Biochemist: How does the starting antibody Fv sit on its target, pyruvate carboxylase subunit B from Archaeoglobales?

The target sequence, possibly a single domain: MPLKDELIDKLGRMFDELVDKNITYERIQWEVDNFVYPYIGSYLAEGKLSKEEGKEIFQFCEMKLKEIKERLKG

The starting design: VH: EVQLQQSGPELVKPGASVKISCKASGYTEIVSIFNWVKQSPEKSLEWIGEMLLVLEMATYNQNFKAKATLTVDQSSSTAYMQLKSLTSEDSAVYYCARTEPDEDEYDTLAMNVWGTGTTVTVSS VL: DIQMTQSPASLSASVGATVTITCRTSENINNKLAWYQQRQGKSPQLLVYAASNLADGVPSRFSGSGSGTQYSLKINSLQSEDVARYYCQHYYSTPLTFGGGTQLEIK

Here is the predicted structure of the unmutated complex.
Amino acid sequence: MPLKDELIDKLGRMFDELVDKNITYERIQWEVDNFVYPYIGSYLAEGKLSKEEGKEIFQFCEMKLKEIKERLKG
Amino acid sequence: EVQLQQSGPELVKPGASVKISCKASGYTEIVSIFNWVKQSPEKSLEWIGEMLLVLEMATYNQNFKAKATLTVDQSSSTAYMQLKSLTSEDSAVYYCARTEPDEDEYDTLAMNVWGTGTTVTVSS
Amino acid sequence: DIQMTQSPASLSASVGATVTITCRTSENINNKLAWYQQRQGKSPQLLVYAASNLADGVPSRFSGSGSGTQYSLKINSLQSEDVARYYCQHYYSTPLTFGGGTQLEIK
Repeated sequence: MPLKDELIDKLGRMFDELVDKNITYERIQWEVDNFVYPYIGSYLAEGKLSKEEGKEIFQFCEMKLKEIKERLKG
Repeated sequence: EVQLQQSGPELVKPGASVKISCKASGYTEIVSIFNWVKQSPEKSLEWIGEMLLVLEMATYNQNFKAKATLTVDQSSSTAYMQLKSLTSEDSAVYYCARTEPDEDEYDTLAMNVWGTGTTVTVSS
Repeated sequence: DIQMTQSPASLSASVGATVTITCRTSENINNKLAWYQQRQGKSPQLLVYAASNLADGVPSRFSGSGSGTQYSLKINSLQSEDVARYYCQHYYSTPLTFGGGTQLEIK
């Protein structure tokens, strides 16, 4: 399995678990910005992920964050 | 509460490799970082690298890129560090330590949980 | 890499005294500074994070202060159980780096 697909799969499970534990949208956004995105950026800089693969991962994360934001507006 | 239990002491010959384990028990945050730290006999501390648990992604101190390999088994909440091509300069106590985001303290990225330590002695 | 200059390397003081350990950094670390205590034969333990916040369970006689490139750990009313080695550490960027440590003893 390509690294990009593995990361998207793991990220999907991460978001599901955070929502299941009732973590706020603002906290989830903070964790993504301060933990997830820096590591993706590091792998892009090292060439372990292509620019296109990084874009797919960032887009996946932003999509999930948007879904969570709308879902948790209650 | 998180506790980090490390594998026992290692006495090894020069040129060998060793794999140290760090098992987390108790509740752990989904988004957390395992750090590895070397403490020399002179008591200096050096950061070896970190592993973002949820993605199994590592970042290394450049001084350790050729020495250490960090891995994790998410299903058992166990982090590993392999040290290769051991010399007497690698004799040290090695710690794992976790950075766990505090739900109420967004700005705390310090190493707030430390493992029990693993002494590695490379025979001369 | 951010250089961490910790002083003094060792100090000795009487029970009840007030002591101060300092940590200078080679660049602004934006208060991303931690202090650790390591008692003989034990793992390090977090004392202070974000320069001035006490970790849970740390006695109020400990306090951290500073900003920019200058930081301090202060121990008021020194107790015999405070005999330990103390380290500053920044977490502003990678690589994370530690100060050289300060060995505290009781006179």

Structural biologist: Every structure and binding effect here is computed, not measured. With each chain numbered sequentially, heavy-chain Val31, Ile33, Leu52 and Met57 cover a largely hydrophobic helical surface around target Phe35, Tyr39 and Tyr43. Heavy-chain Glu56 forms a salt bridge with target Lys10, while CDR-H3 reaches target Arg27 and Trp30. Each mutant is compared with the template, the best design so far.

Biochemist: Is heavy-chain A58V/D102S good or bad news for binding?

Structural biologist: Good news: predicted binding rises sharply. Both positions keep their backbone hydrogen bonds, 58 to target Tyr43 and 102 to target Arg27, and heavy-chain Leu52 gains contact with target Val36. The loops may settle better, but neither mutation can be credited alone. This becomes the template.

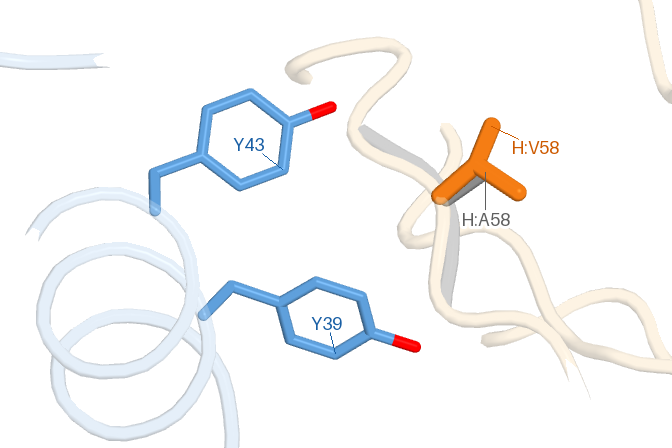
Heavy-chain A58V beside target Tyr39 and Tyr43, with the old side chain gray, the new one orange and target residues blue. Dashes in these pictures mark polar contacts in a single prediction; the discussion ignores those that don't recur across predictions.

Biochemist: How does heavy-chain L52F/Y106E alter the interaction?

Structural biologist: The predicted interaction is greatly diminished, with no reliable placement. In the template, Leu52 lies against target Phe35, Val36 and Tyr39, and Tyr106 against target Arg27 and Trp30. Phenylalanine may crowd the first patch, or glutamate may poorly replace a ring at the second. The template stays.

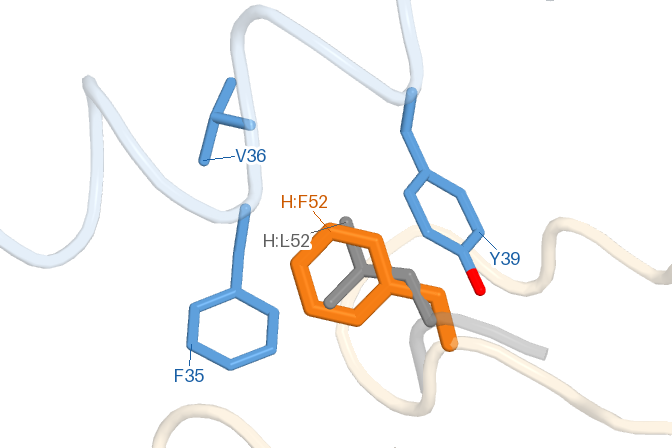
Heavy-chain L52F with target Phe35, Val36 and Tyr39.

Biochemist: Does heavy-chain E29Q/E103Y/E105S/T108V raise binding?

Structural biologist: It does in the prediction, and all four carry forward. Thr108 only grazes target Trp30 and Phe35, whereas Val108 rests against them, plausibly because a methyl suits those rings better than a hydroxyl. Ser105 keeps the backbone hydrogen bond to target Arg27, Gln29 newly brushes target Arg27 and Glu31, and position 103 loses its faint contact with that arginine. Their separate contributions are unknown.

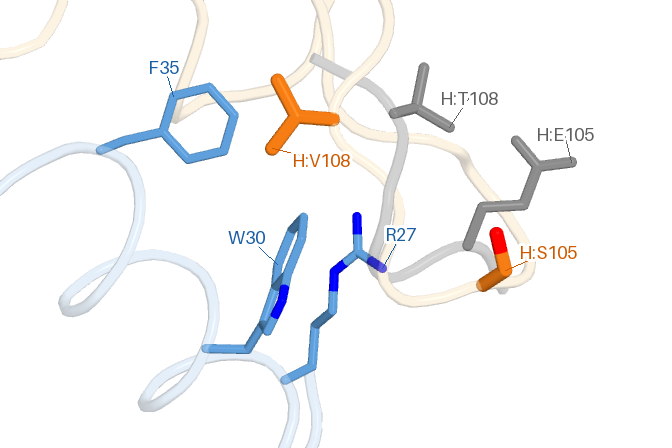
Heavy-chain T108V/E105S with target Arg27, Trp30 and Phe35.

Biochemist: What do you predict for target engagement with heavy-chain Q29G?

Structural biologist: Probably much weaker engagement, so glutamine stays. Its light contacts with target Arg27 and Glu31 vanish, while heavy-chain Leu55 gains target Leu7. That hardly explains so large a drop; glycine may make CDR-H1 too flexible.

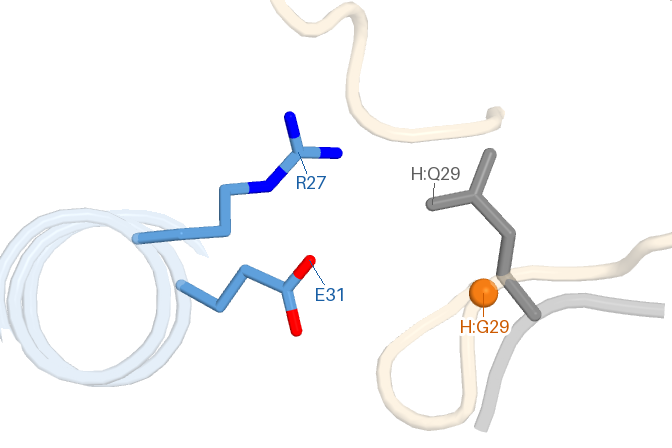
Heavy-chain Q29G with target Arg27 and Glu31.

Biochemist: Would heavy-chain L55F/E56D be a stronger or weaker candidate?

Structural biologist: Far weaker by prediction, with no dependable docking, so it is dropped. Leu55 normally nestles against target Lys10 and Leu11, and Glu56 pairs with that lysine. Aspartate keeps the charge but may fall short, and phenylalanine may be too bulky.

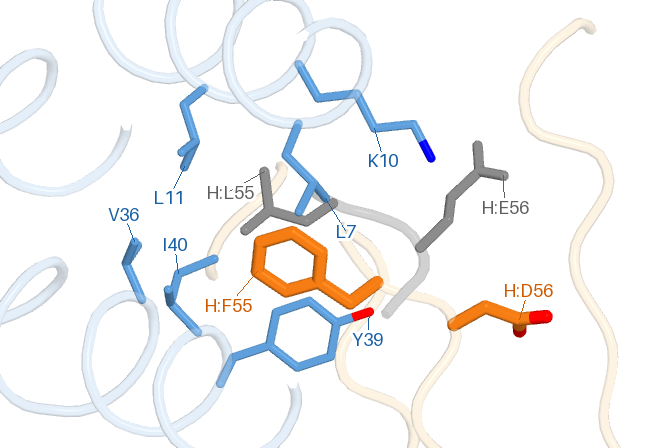
Heavy-chain L55F/E56D with target residues including Leu7, Lys10 and Leu11.

Biochemist: Is heavy-chain P101L/Y106H good or bad news?

Structural biologist: Bad news: predicted binding suffers, and the template stands. Leu101 adds target Arg27 and Glu31 to proline's contacts with Trp30 and Phe35, while His106 keeps target Trp30 but loses Arg27. Losing proline's rigidity or tyrosine's reach may outweigh the added contact.

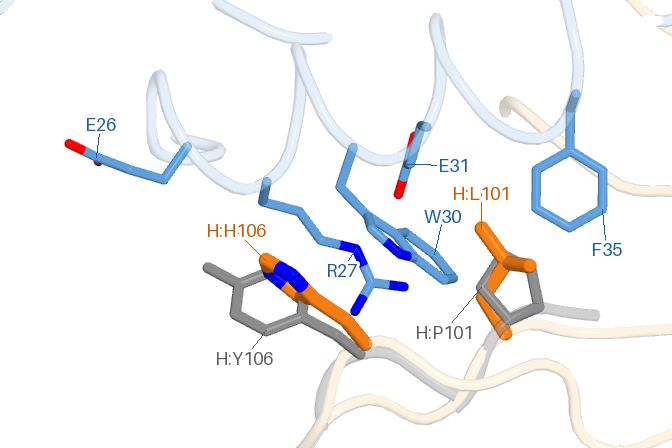
Heavy-chain P101L/Y106H with target residues including Arg27, Trp30, Glu31 and Phe35.

Biochemist: What does heavy-chain M57F do to the interaction?

Structural biologist: It greatly diminishes the modelled interaction, leaving the binding position uncertain. Met57 fits among target Leu7, Tyr39, Ile40 and Tyr43, where a rigid ring probably cannot follow its flexible chain. Methionine stays.

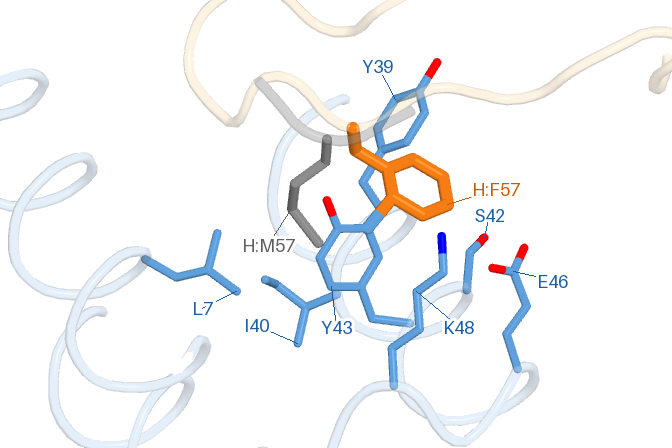
Heavy-chain M57F with target residues including Leu7, Tyr39, Ile40 and Tyr43.

Biochemist: Say whether heavy-chain V31Y/L52N/M57S/T59W raises binding.

Structural biologist: It doesn't; predicted binding falls steeply, and none is kept. Tyr31 adds target Met14 and Val36, and Trp59 firms up faint contacts with target Tyr39 and Ser42. But Asn52 trades packing against target Phe35 for a hydrogen bond to its backbone, and Ser57 loses target Leu7 and Ile40. Heavy-chain Ile30 also exchanges target Glu17 and Lys21 for Met14. Placing polar groups on a hydrophobic surface may be the main cost.

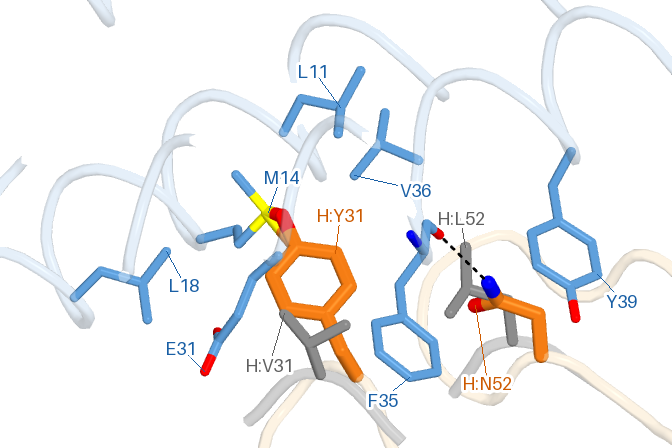
Heavy-chain V31Y/L52N with target residues including Met14, Phe35, Val36 and Tyr39.

Biochemist: Predict the consequence of heavy-chain L52A/P101L/S102Y/Y106W for engagement.

Structural biologist: Probably much weaker engagement, and no trustworthy arrangement emerges. In the template, which stays, Leu52 and Pro101 both meet target Phe35, while Ser102 and Tyr106 meet target Arg27. Alanine may leave a cavity, and three larger residues may distort CDR-H3.

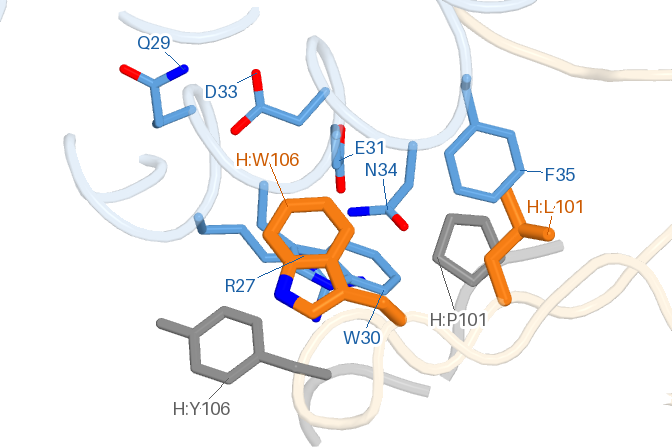
Heavy-chain P101L/Y106W overlaid on the template's pose, near target Arg27, Trp30 and Phe35.

Biochemist: Is heavy-chain V31E/I33L/L52K/D107N a stronger or weaker candidate?

Structural biologist: Much weaker, the prediction suggests, with no convincing complex, so it is discarded. Val31, Ile33 and Leu52 surround target Phe35, while Asp107 only skims target Trp30. Burying charges there is probably costly, especially with Glu31 of the heavy chain facing the target's own Glu31.

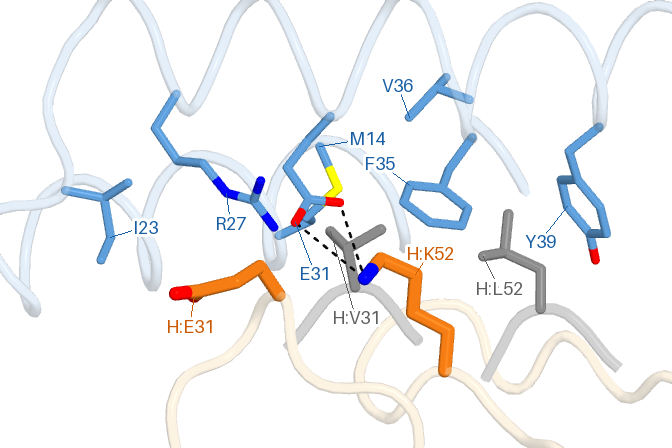
Heavy-chain V31E/L52K with target residues including Glu31, Phe35 and Tyr39.

Biochemist: Is heavy-chain S105D good or bad news?

Structural biologist: Neutral news: predicted binding is about the same, so serine stays. The backbone hydrogen bond to target Arg27 fades to a glancing contact. Charge attraction might compensate, though no salt bridge appears.

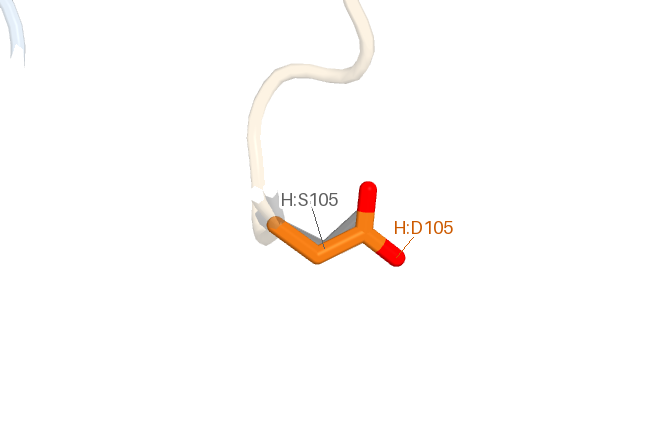
Heavy-chain S105D, with no target residue close enough to draw.

Biochemist: How does heavy-chain I30V/V31Y/Y106H/V108N alter the interaction?

Structural biologist: The computed interaction is greatly diminished, with no settled binding mode, so the template holds. Ile30 normally meets target Glu17, Leu18 and Lys21, while Val31, Tyr106 and Val108 together cover target Trp30 and Phe35. Shortening 30 and 106, enlarging 31 or making 108 polar could each disturb that fit.

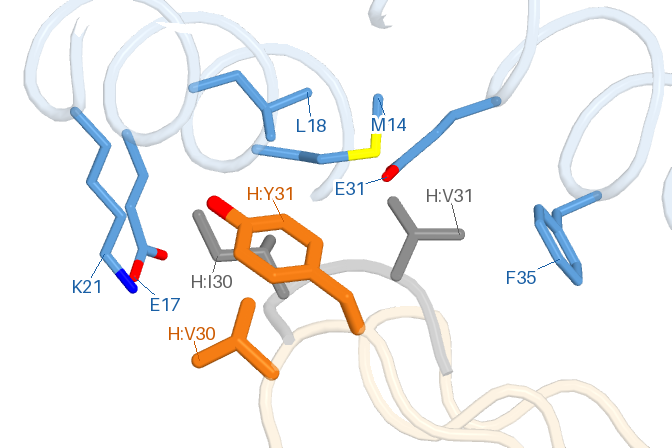
Heavy-chain I30V/V31Y with target residues including Glu17, Leu18, Lys21 and Phe35.

Biochemist: Does heavy-chain M51L/L52I raise binding?

Structural biologist: It doesn't; it lowers predicted binding drastically, and the antibody cannot be placed reliably. Met51 only brushes target Tyr39, but Leu52 sits against that ring and Phe35. Isoleucine's branch near the backbone may fit poorly, or Leu51 may shift the loop. Neither is kept.

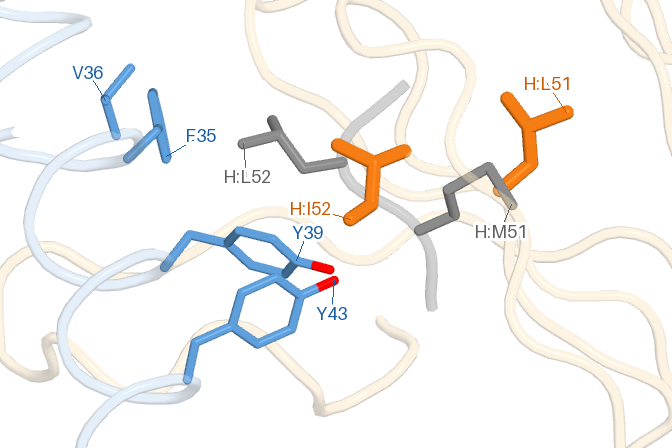
Heavy-chain M51L/L52I with target Phe35, Val36, Tyr39 and Tyr43.

Biochemist: What would heavy-chain Y106W mean for engagement?

Structural biologist: Probably no real change. Tryptophan keeps tyrosine's contacts with target Arg27 and Trp30 and adds Glu26. Either large ring seems adequate, and tyrosine stays.

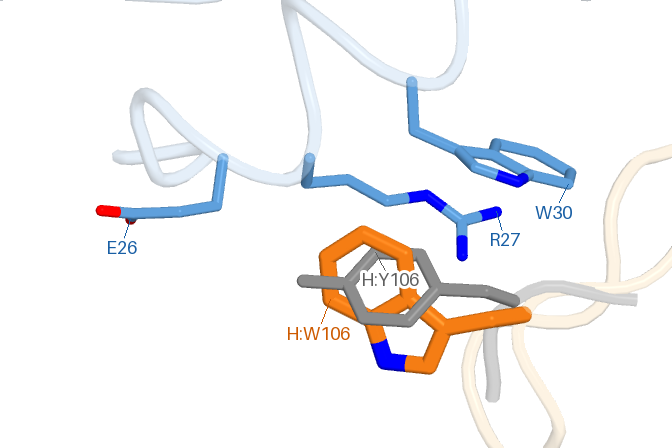
Heavy-chain Y106W with target Glu26, Arg27 and Trp30.

Biochemist: Would heavy-chain E50Q be stronger or weaker?

Structural biologist: Neither; it is predicted to be roughly equivalent. Both residues lie against target Tyr39 and hydrogen-bond to it, suggesting that the charge is dispensable. Glutamate stays.

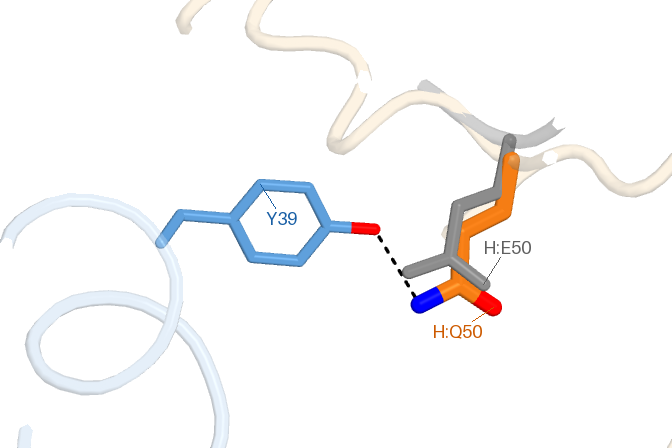
Heavy-chain E50Q with target Tyr39.

Biochemist: Is heavy-chain F34M good or bad news?

Structural biologist: Good news: predicted binding rises, and this becomes the template. Neither residue steadily touches the target, so contacts don't explain the gain. Methionine might adjust the packing beneath CDR-H1.

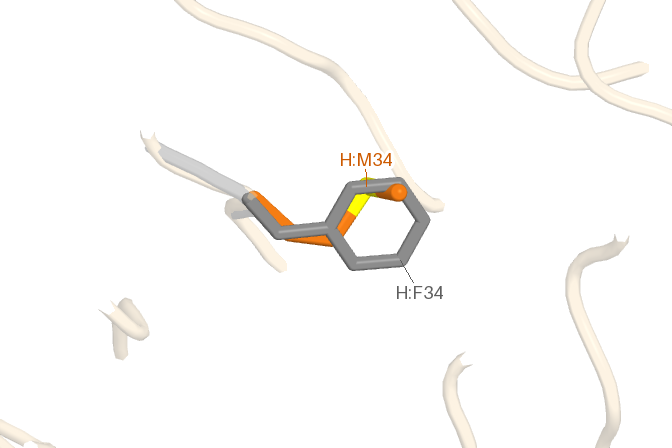
Heavy-chain F34M, with no target residue close enough to draw.

Biochemist: Which design is best overall?

Structural biologist: The one carrying heavy-chain E29Q/F34M/A58V/D102S/E103Y/E105S/T108V. It is predicted to bind far better than the start, with a confidently modelled interface.

Its sequence: VH: EVQLQQSGPELVKPGASVKISCKASGYTQIVSIMNWVKQSPEKSLEWIGEMLLVLEMVTYNQNFKAKATLTVDQSSSTAYMQLKSLTSEDSAVYYCARTEPSYDSYDVLAMNVWGTGTTVTVSS VL: DIQMTQSPASLSASVGATVTITCRTSENINNKLAWYQQRQGKSPQLLVYAASNLADGVPSRFSGSGSGTQYSLKINSLQSEDVARYYCQHYYSTPLTFGGGTQLEIK

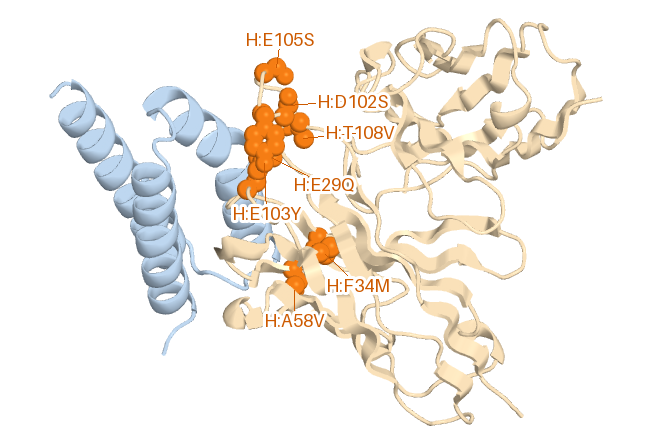
The whole final complex, target pale blue and binder pale orange, with side chains that differ from the start as orange spheres.

Biochemist: So what does this target want from a binder?

Structural biologist: The predictions favor closely fitted hydrophobic side chains: heavy-chain Val31, Ile33 and Leu52 around target Phe35 and Tyr39, heavy-chain Pro101 and Val108 against target Trp30 and Phe35, and flexible heavy-chain Met57 among target Leu7, Tyr39, Ile40 and Tyr43. Heavy-chain Ile30, Val54 and Leu55 extend that cover along the target helix bearing Met14.

Around this core, the favored heavy chain offers Glu56 to target Lys10, glutamate or glutamine at 50 to target Tyr39, a large aromatic at 106 to target Arg27 and Trp30, and backbone hydrogen bonds to target Arg27 and Tyr43.

In the heavy chain, the predictions argue against glycine at 29, phenylalanine at 57 and, less directly, polar or charged replacements in the hydrophobic core. Every mutant replacing Leu52 or Val31 fares far worse, although each carries other mutations too.